# Nanobody mutations at a helical site on a DUF4259 protein

An arginine on one of the target's helices stood out in the modelled binding site, where it met acidic side chains from both CDR1 and CDR2 of a 118-residue nanobody. The target was a DUF4259 domain-containing protein from Rubritalea. All interfaces were built computationally, and their effects on binding were predicted rather than measured.

Target sequence: MAAWGTKTFEEDTANDWIQELIDSEDAREFLSESLSIDPGYIEADQAAIVLAASETLIALLDEPRIGVPGELVDWVGDNECDDVSDLPEVALPALAKVLGKESELREIWSDSEDFDGWLENIESMREVITQMAQL

Starting binder: QWQLVESGGGLVQAGGSLRLSCTASGFTVSDADNGWYRQTAGNEREWVAFILVEGLAIYADSVKGRFTISRDNAKNTVYLQMNSLKPEDTAVYYCAAIQPGRDGEWHWGQGTPVTVSS

Computed backbone of the complex, before any changes:
Amino acid sequence: MAAWGTKTFEEDTANDWIQELIDSEDAREFLSESLSIDPGYIEADQAAIVLAASETLIALLDEPRIGVPGELVDWVGDNECDDVSDLPEVALPALAKVLGKESELREIWSDSEDFDGWLENIESMREVITQMAQL
Amino acid sequence: QWQLVESGGGLVQAGGSLRLSCTASGFTVSDADNGWYRQTAGNEREWVAFILVEGLAIYADSVKGRFTISRDNAKNTVYLQMNSLKPEDTAVYYCAAIQPGRDGEWHWGQGTPVTVSS
């Protein structure tokens, strides 16, 4: 995994995912599929996609967080908030899996001195998404 | 030292109800995200419901409106009230818990079978 920081878009998989979202024919369905995780162990690339989709939900339903790339911010500004208000409830179990020990991405970061930063990024994301799910 | 023990499963006719219980020892349920997963033979476990440490309850689309997850902190127990049961709900139901933060450990019960007859 090629990463240069602990924030969601400070690694290659999440940045590549932005182009796939922008090129998608149905952004809602693309987001929904991005948040659909396989049961059991989650691989690092899928976990990174879950995080990217979750950040995008926050950007669409609230406002982009610090570190969201300008290309994604522009895309969000050009798109009305479609009927994605149900997707926070989909994101929350996916985020729980990314945070758990059945997660390759967590395993990678848990050996790093940056583990607390990685956890804080995702835990803060979860807090925002939890509030959005209560609407 | 964490243990989760499920109970309340059984055989029920379609349209009926069951309440599953999950009693924890070695940790306090209100300090964890708690959930229910289910598994049919030959398949991987499928998420059913969560109740987050913050108290928010969330559900898979297939059970929304029929199932209710709740927590009784005095009994250190999480419940899944299952109403309007369908044959498709037939599975082994597993209680799960994960504490947020650096622990990250998933804890699973041994499962309680539920059979919904048509």
């Amino acid at each position: 995994m090629a990463a240069w920081g602990t924030k969601t878009f400070e690694e290659d998989t999440a940045n590549d995912w932005i182009q796939e979202l922008i090129d998608s024919e149905d952004a809602r369905e693309f987001l929904s599929e991005s948040l659909s995780i396989d049961p059991g162990y989650i691989e690092a690339d899928q976990a990174a996609i879950v995080l990217a989709a979750s950040e995008t939900l926050i950007a669409l339903l609230d406002e982009p967080r610090i570190g969201v790339p300008g290309e994604l911010v522009d895309w969000v500004g050009d798109n009305e908030c479609d009927d994605v208000s149900d997707l926070p409830e989909v994101a929350l179990p996916a985020l729980a899996k990314v945070l758990g020990k059945e997660s390759e991405l967590r395993e990678i970061w848990s050996d790093s001195e940056d583990f607390d930063g990685w956890l804080e990024n995702i835990e803060s994301m979860r807090e925002v998404i939890t509030q959005m799910a209560q609407l | 030292q964490w243990q989760l023990v499920e109970s309340g499963g059984g055989l029920v006719q379609a349209g009926g109800s069951l309440r599953l219980s999950c009693t924890a020892s070695g940790f306090t349920v209100s300090d964890a995200d708690n959930g229910w997963y289910r598994q049919t033979a030959g398949n991987e476990r499928e998420w059913v419901a969560f109740i987050l440490v913050e108290g928010l309850a969330i559900y898979a689309d297939s059970v929304k409106g029929r199932f209710t997850i709740s927590r009784d902190n005095a009994k250190n127990t999480v419940y899944l009230q299952m109403n309007s049961l369908k044959p498709e709900d037939t599975a082994v139901y597993y209680c799960a818990a994960i504490q947020p933060g650096r622990d990250g450990e998933w804890h699973w019960g041994q499962g309680t079978p539920v059979t919904v007859s048509s």

Numbering runs sequentially along each chain and follows no antibody scheme. At the start, binder D33 and E54 formed salt bridges with that arginine, R126. Binder W47, F50 and I58 covered the helical stretch from target E89 to A96, while CDR3 reached the target's G100–E102 loop and nearby helices. Each trial made one mutation in the running best and was compared with it.

## CDR3 and CDR1 near the target arginine

Trial 1 made P100→L in CDR3, where the proline only grazed target E123. When it came to this mutation, predicted binding got better, and L100 was carried forward. The leucine lay against target R126, suggesting that its longer nonpolar side chain could cover the hydrocarbon part of the arginine.

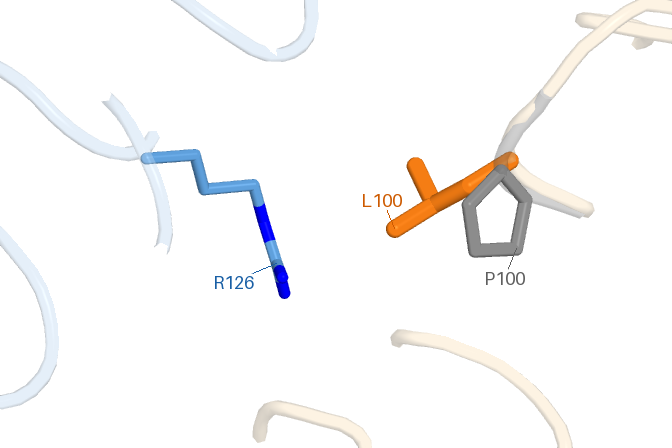
Close-up of P100→L, with the old side chain in gray, the new one in orange and target R126 in blue. These views use one predicted model apiece and draw its polar contacts as dashes; the discussion ignores those that don't recur across predictions.

Trial 2 made A32→M in CDR1, at a position with no lasting target contact. With methionine in place, predicted binding rose, and M32 joined the running best. It made no steady contact either, although binder R102 gained packing against target L119. The benefit may have been indirect; the contacts did not establish its cause.

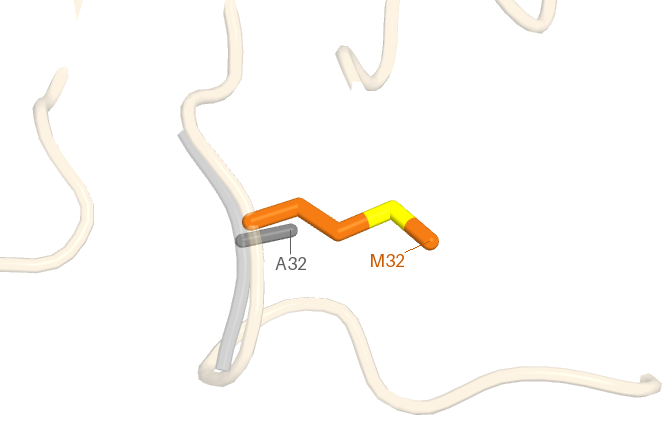
Close-up of A32→M, with no target residue near enough to draw.

## Salt bridges from CDR2 and CDR3

Trial 3 made E54→Y in CDR2, replacing a salt-bridge partner of target R126. The predicted effect on binding, judged against the running best, was a large reduction, so E54 stayed. The tyrosine rested on target E127 and T130. Among other shifts, binder G101 lost its backbone hydrogen bond to target E123. Aromatic packing probably could not replace the charge pairing with the arginine.

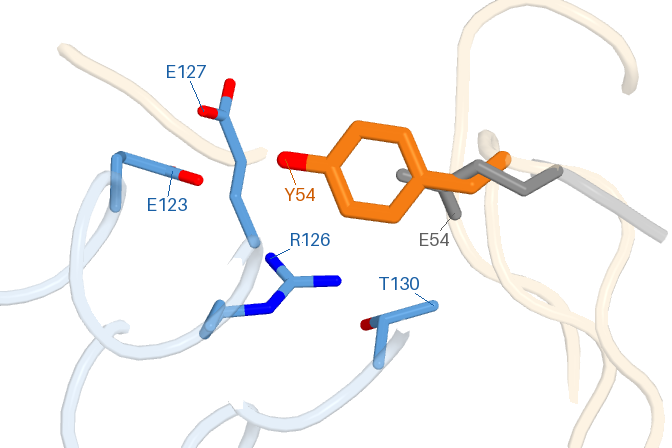
Close-up of E54→Y with target E123, R126, E127 and T130.

Trial 4 made E105→V in CDR3, where the glutamate paired with target K101. With valine, the binder was predicted to hold the target less firmly, and the mutation was dropped. V105 had no lasting contact, and the backbone hydrogen bond between binder D103 and target R106 disappeared. A short, uncharged side chain presumably offered the lysine little.

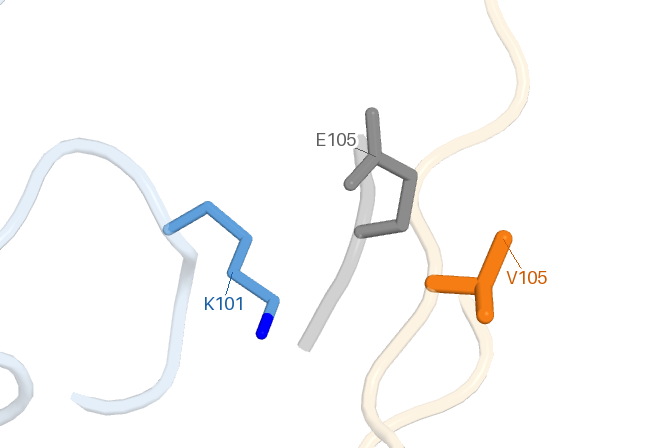
Close-up of E105→V with target K101.

Trial 5 made R102→Q in CDR3. The arginine had a salt bridge to target D116, a backbone hydrogen bond to R106 and packing against F115 and L119. Provided glutamine was present, the binder's hold was expected to remain about the same; R102 was retained. Q102 preserved the backbone bond and packing and hydrogen-bonded to D116, so a positive charge seemed dispensable here.

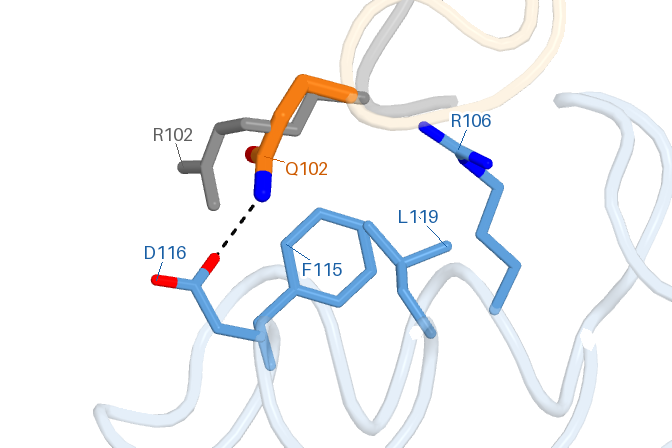
Close-up of R102→Q with target R106, F115, D116 and L119.

## The CDR2 flank

Trial 6 made Y59→R in CDR2, where the tyrosine had no regular partner on the target. For this variant, the computed strength of binding grew, and R59 was carried forward. The arginine only brushed target E89. Attraction to that acidic residue may have helped, but so faint a contact left the explanation uncertain.

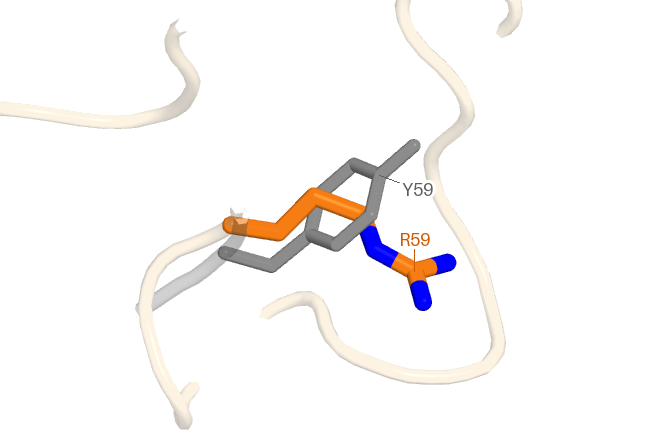
Close-up of Y59→R, with no target residue close enough to be shown.

Trial 7 made L56→E in CDR2, where the leucine lay against target Q134. For this substitution, predicted binding got much worse, and L56 stayed. The glutamate still touched Q134, and binder I58 gained contact with target P93, but binder L52 lost its packing on target L92. A likely cost was the partial removal of water from a carboxylate that had no positive partner.

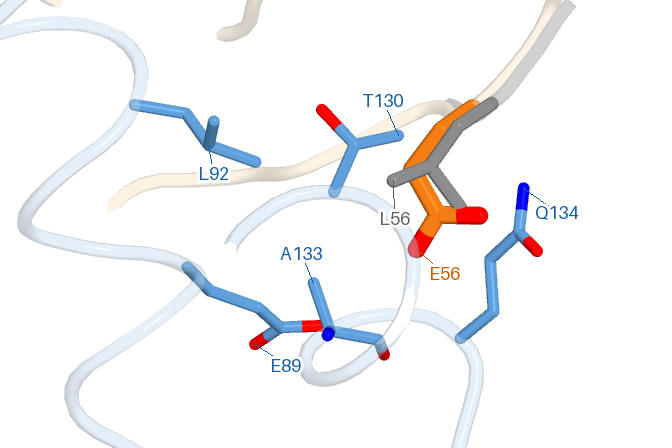
Close-up of L56→E with target E89, L92, T130, A133 and Q134.

## CDR3 side chains against the helices

Trial 8 made L100→M in CDR3, where the leucine by then contacted target L99 and R126. With methionine in place, modelled binding fell, so leucine was kept. M100 touched target A96 and L99 but no longer R126, and binder L52 again parted from target L92. Of the residues tried at this position, only leucine packed against R126, which may explain its advantage.

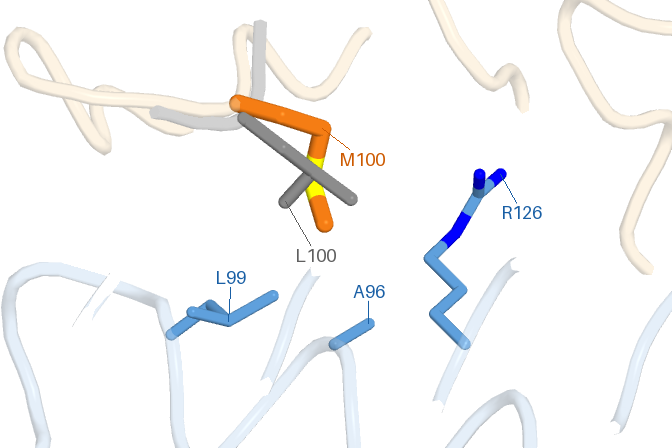
Close-up of L100→M with target A96, L99 and R126.

Trial 9 made W106→F in CDR3, where the tryptophan rested on target A96 and K97. Relative to the running best, the effect was a large reduction in predicted binding, and W106 remained. The phenylalanine made no stable contact. Binder D103 and G104 lost their backbone hydrogen bonds to the target, and L52 lost packing. The smaller ring probably could not span the gap that the indole filled, leaving the loop less well supported.

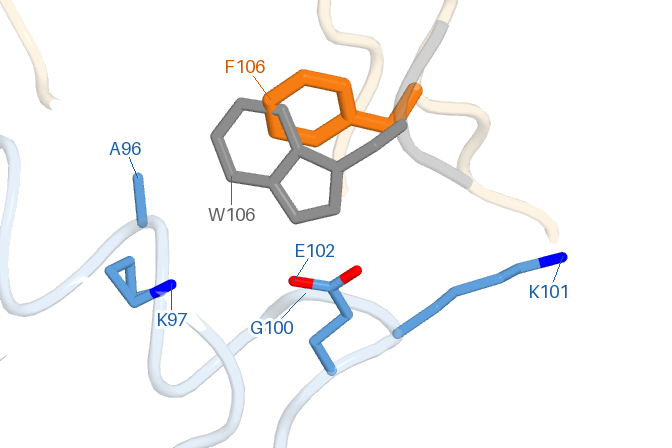
Close-up of W106→F with target A96, K97, G100, K101 and E102.

Trial 10 made R102→E, reversing the charge of the binder residue that paired with target D116, lay on F115 and had a backbone bond to R106. With glutamate, the binder was predicted to grip less firmly, and R102 was kept. The backbone bond survived, but the F115 packing went, as did binder D103's bond to R106. E102 sat close to the like-charged D116. Because neutral glutamine had been tolerated, repulsion was a likelier cause than the missing salt bridge.

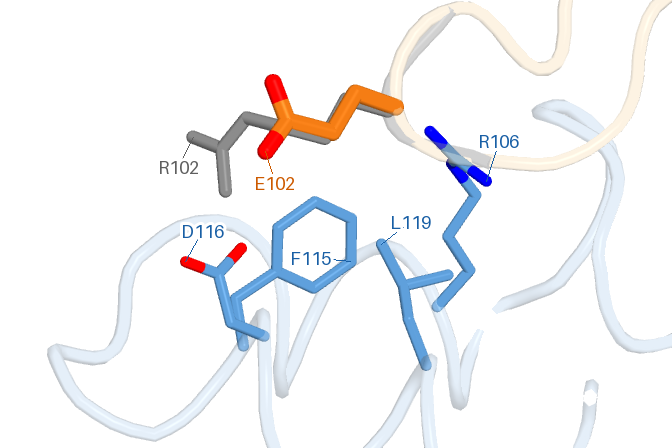
Close-up of R102→E with target R106, F115, D116 and L119.

## Isoleucines along target E89 to G100

Trial 11 made I58→L in CDR2, where the isoleucine contacted target E89 and L92. As long as leucine was present, the binder's hold was expected to stay about level, and the running best kept I58. L58 maintained those contacts and added target P93. This patch apparently accepted either branching pattern in a nonpolar side chain of this size.

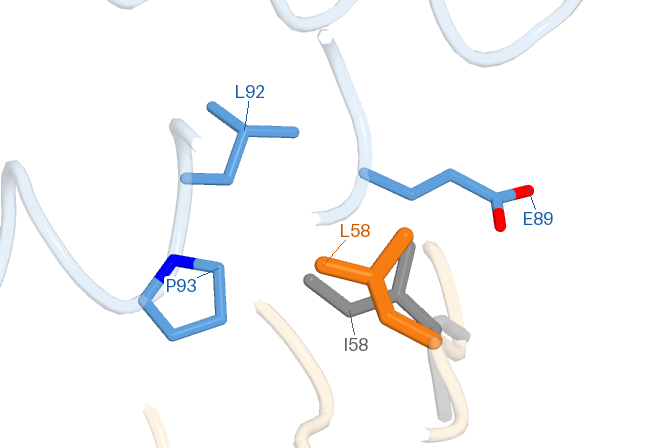
Close-up of I58→L with target E89, L92 and P93.

Trial 12 made I98→T in CDR3, where the isoleucine only skimmed target A96 and G100. For the threonine variant, predicted binding strength shrank sharply, and the mutation was discarded. T98 had no persistent contact. Binder E105 gained packing on target K101, but binder L52 lost target L92 and binder G101 lost its bond to target E123. The isoleucine's own contacts did not explain so large an effect; its nonpolar bulk may have supported the shape of CDR3.

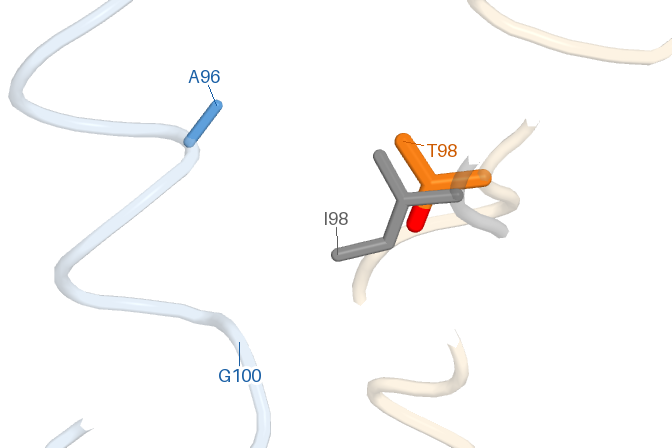
Close-up of I98→T with target A96 and G100.

## The CDR3 segment from G101 to G104

Trial 13 made G104→Y, at a binder glycine whose backbone hydrogen-bonded to the backbone of target K101. When it came to tyrosine here, predicted binding got far worse, and G104 stayed. The variant could not be placed on the target with confidence, so its contacts were unknown. The close backbone approach may have required glycine's small size or flexibility.

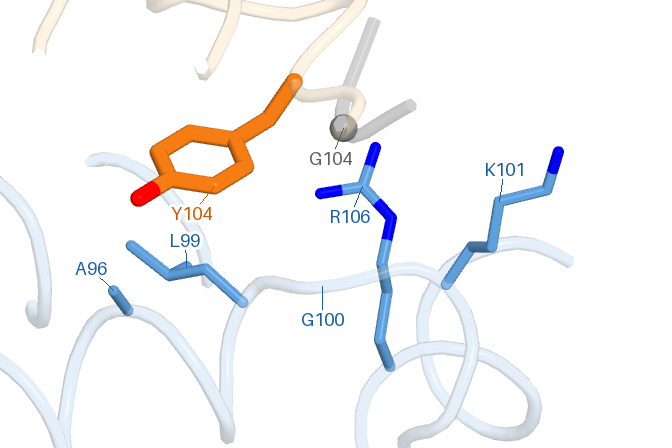
Close-up of G104→Y with target A96, L99, G100, K101 and R106.

Trial 14 made R102→Y, replacing the binder arginine that engaged target R106, F115 and D116. With tyrosine in place, computed binding stayed roughly level, and R102 remained in the running best. Y102 kept the backbone bond to R106, lay against target F115, D116 and L119, and hydrogen-bonded to D116. As with glutamine, packing plus a neutral hydrogen bond appeared to substitute for the salt bridge.

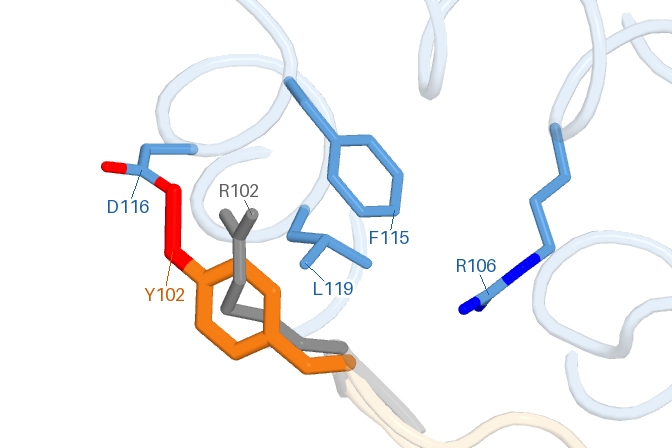
Close-up of R102→Y with target R106, F115, D116 and L119.

Trial 15 made D103→N, at a binder residue with a backbone hydrogen bond to target R106. Judged against the running best, the predicted effect on binding was a reduction, so D103 was retained. N103 kept the bond, but binder F50 lost packing on target P93, and binder L100 on target L99 and R126. The negative charge may have helped position the loop, though the local contacts did not show how.

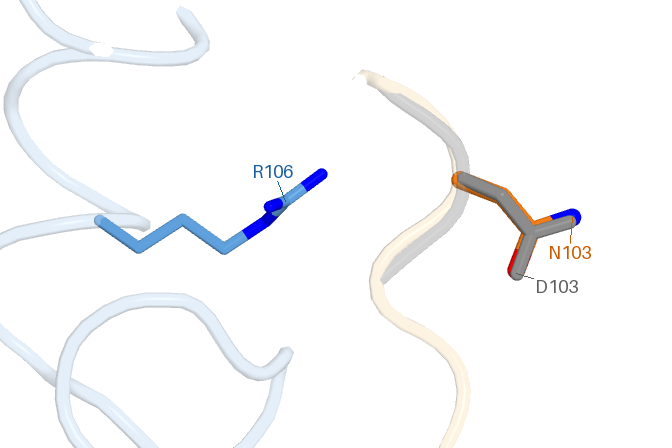
Close-up of D103→N with target R106.

Trial 16 made G101→Y, where the binder glycine had backbone hydrogen bonds to target R106 and E123. With tyrosine, the binder held the target far less firmly in the prediction, and G101 was kept. Y101 lost those bonds and lay against target L99 and E123. Binder L100 gained a backbone bond to R106 but left target R126, which binder L52 now touched, while binder R102 lost target F115 and D116. The bulky ring probably forced the loop into a poorer fit.

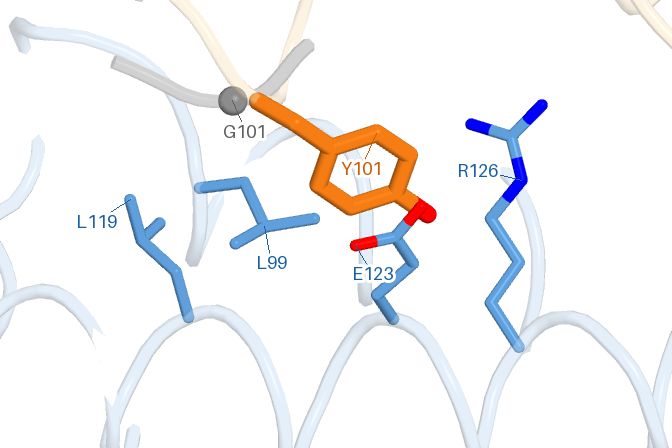
Close-up of G101→Y with target L99, L119, E123 and R126.

## The whole interface

The best design overall carried P100→L, A32→M and Y59→R. It was predicted to bind far better than the starting nanobody, with moderate confidence in its modelled interface.

Final binder: QWQLVESGGGLVQAGGSLRLSCTASGFTVSDMDNGWYRQTAGNEREWVAFILVEGLAIRADSVKGRFTISRDNAKNTVYLQMNSLKPEDTAVYYCAAIQLGRDGEWHWGQGTPVTVSS

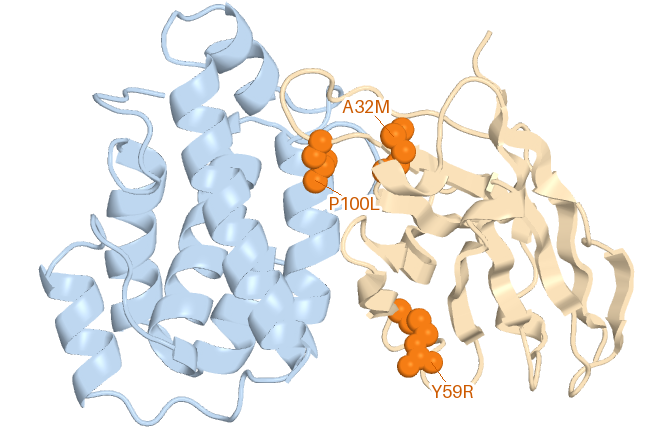
The final complex, with the target in pale blue, the binder in pale orange and the side chains that differ from the start as orange spheres.

The predictions favored a binder that met the target's basic residues with acids: E54, alongside the untested D33, for target R126, and E105 for target K101. They also favored nonpolar bulk, with leucine at binder position 100 against target L99 and R126, tryptophan at 106 against A96 and K97, leucine at 56, isoleucine at 98, and either isoleucine or leucine at 58. Binder M32 and R59 were preferred despite little or no direct contact.

In CDR3, the predictions favored keeping G101, D103 and G104, with their backbone hydrogen bonds to the target. Binder position 102 accepted arginine, glutamine or tyrosine, each able to pack on target F115 and make a polar contact with D116. The changes to avoid, by these predictions, were glutamate at binder 56 or 102, bulky rings in place of G101 or G104, a smaller ring at 106, a small polar residue at 98, and loss of the acid at 54, 103 or 105.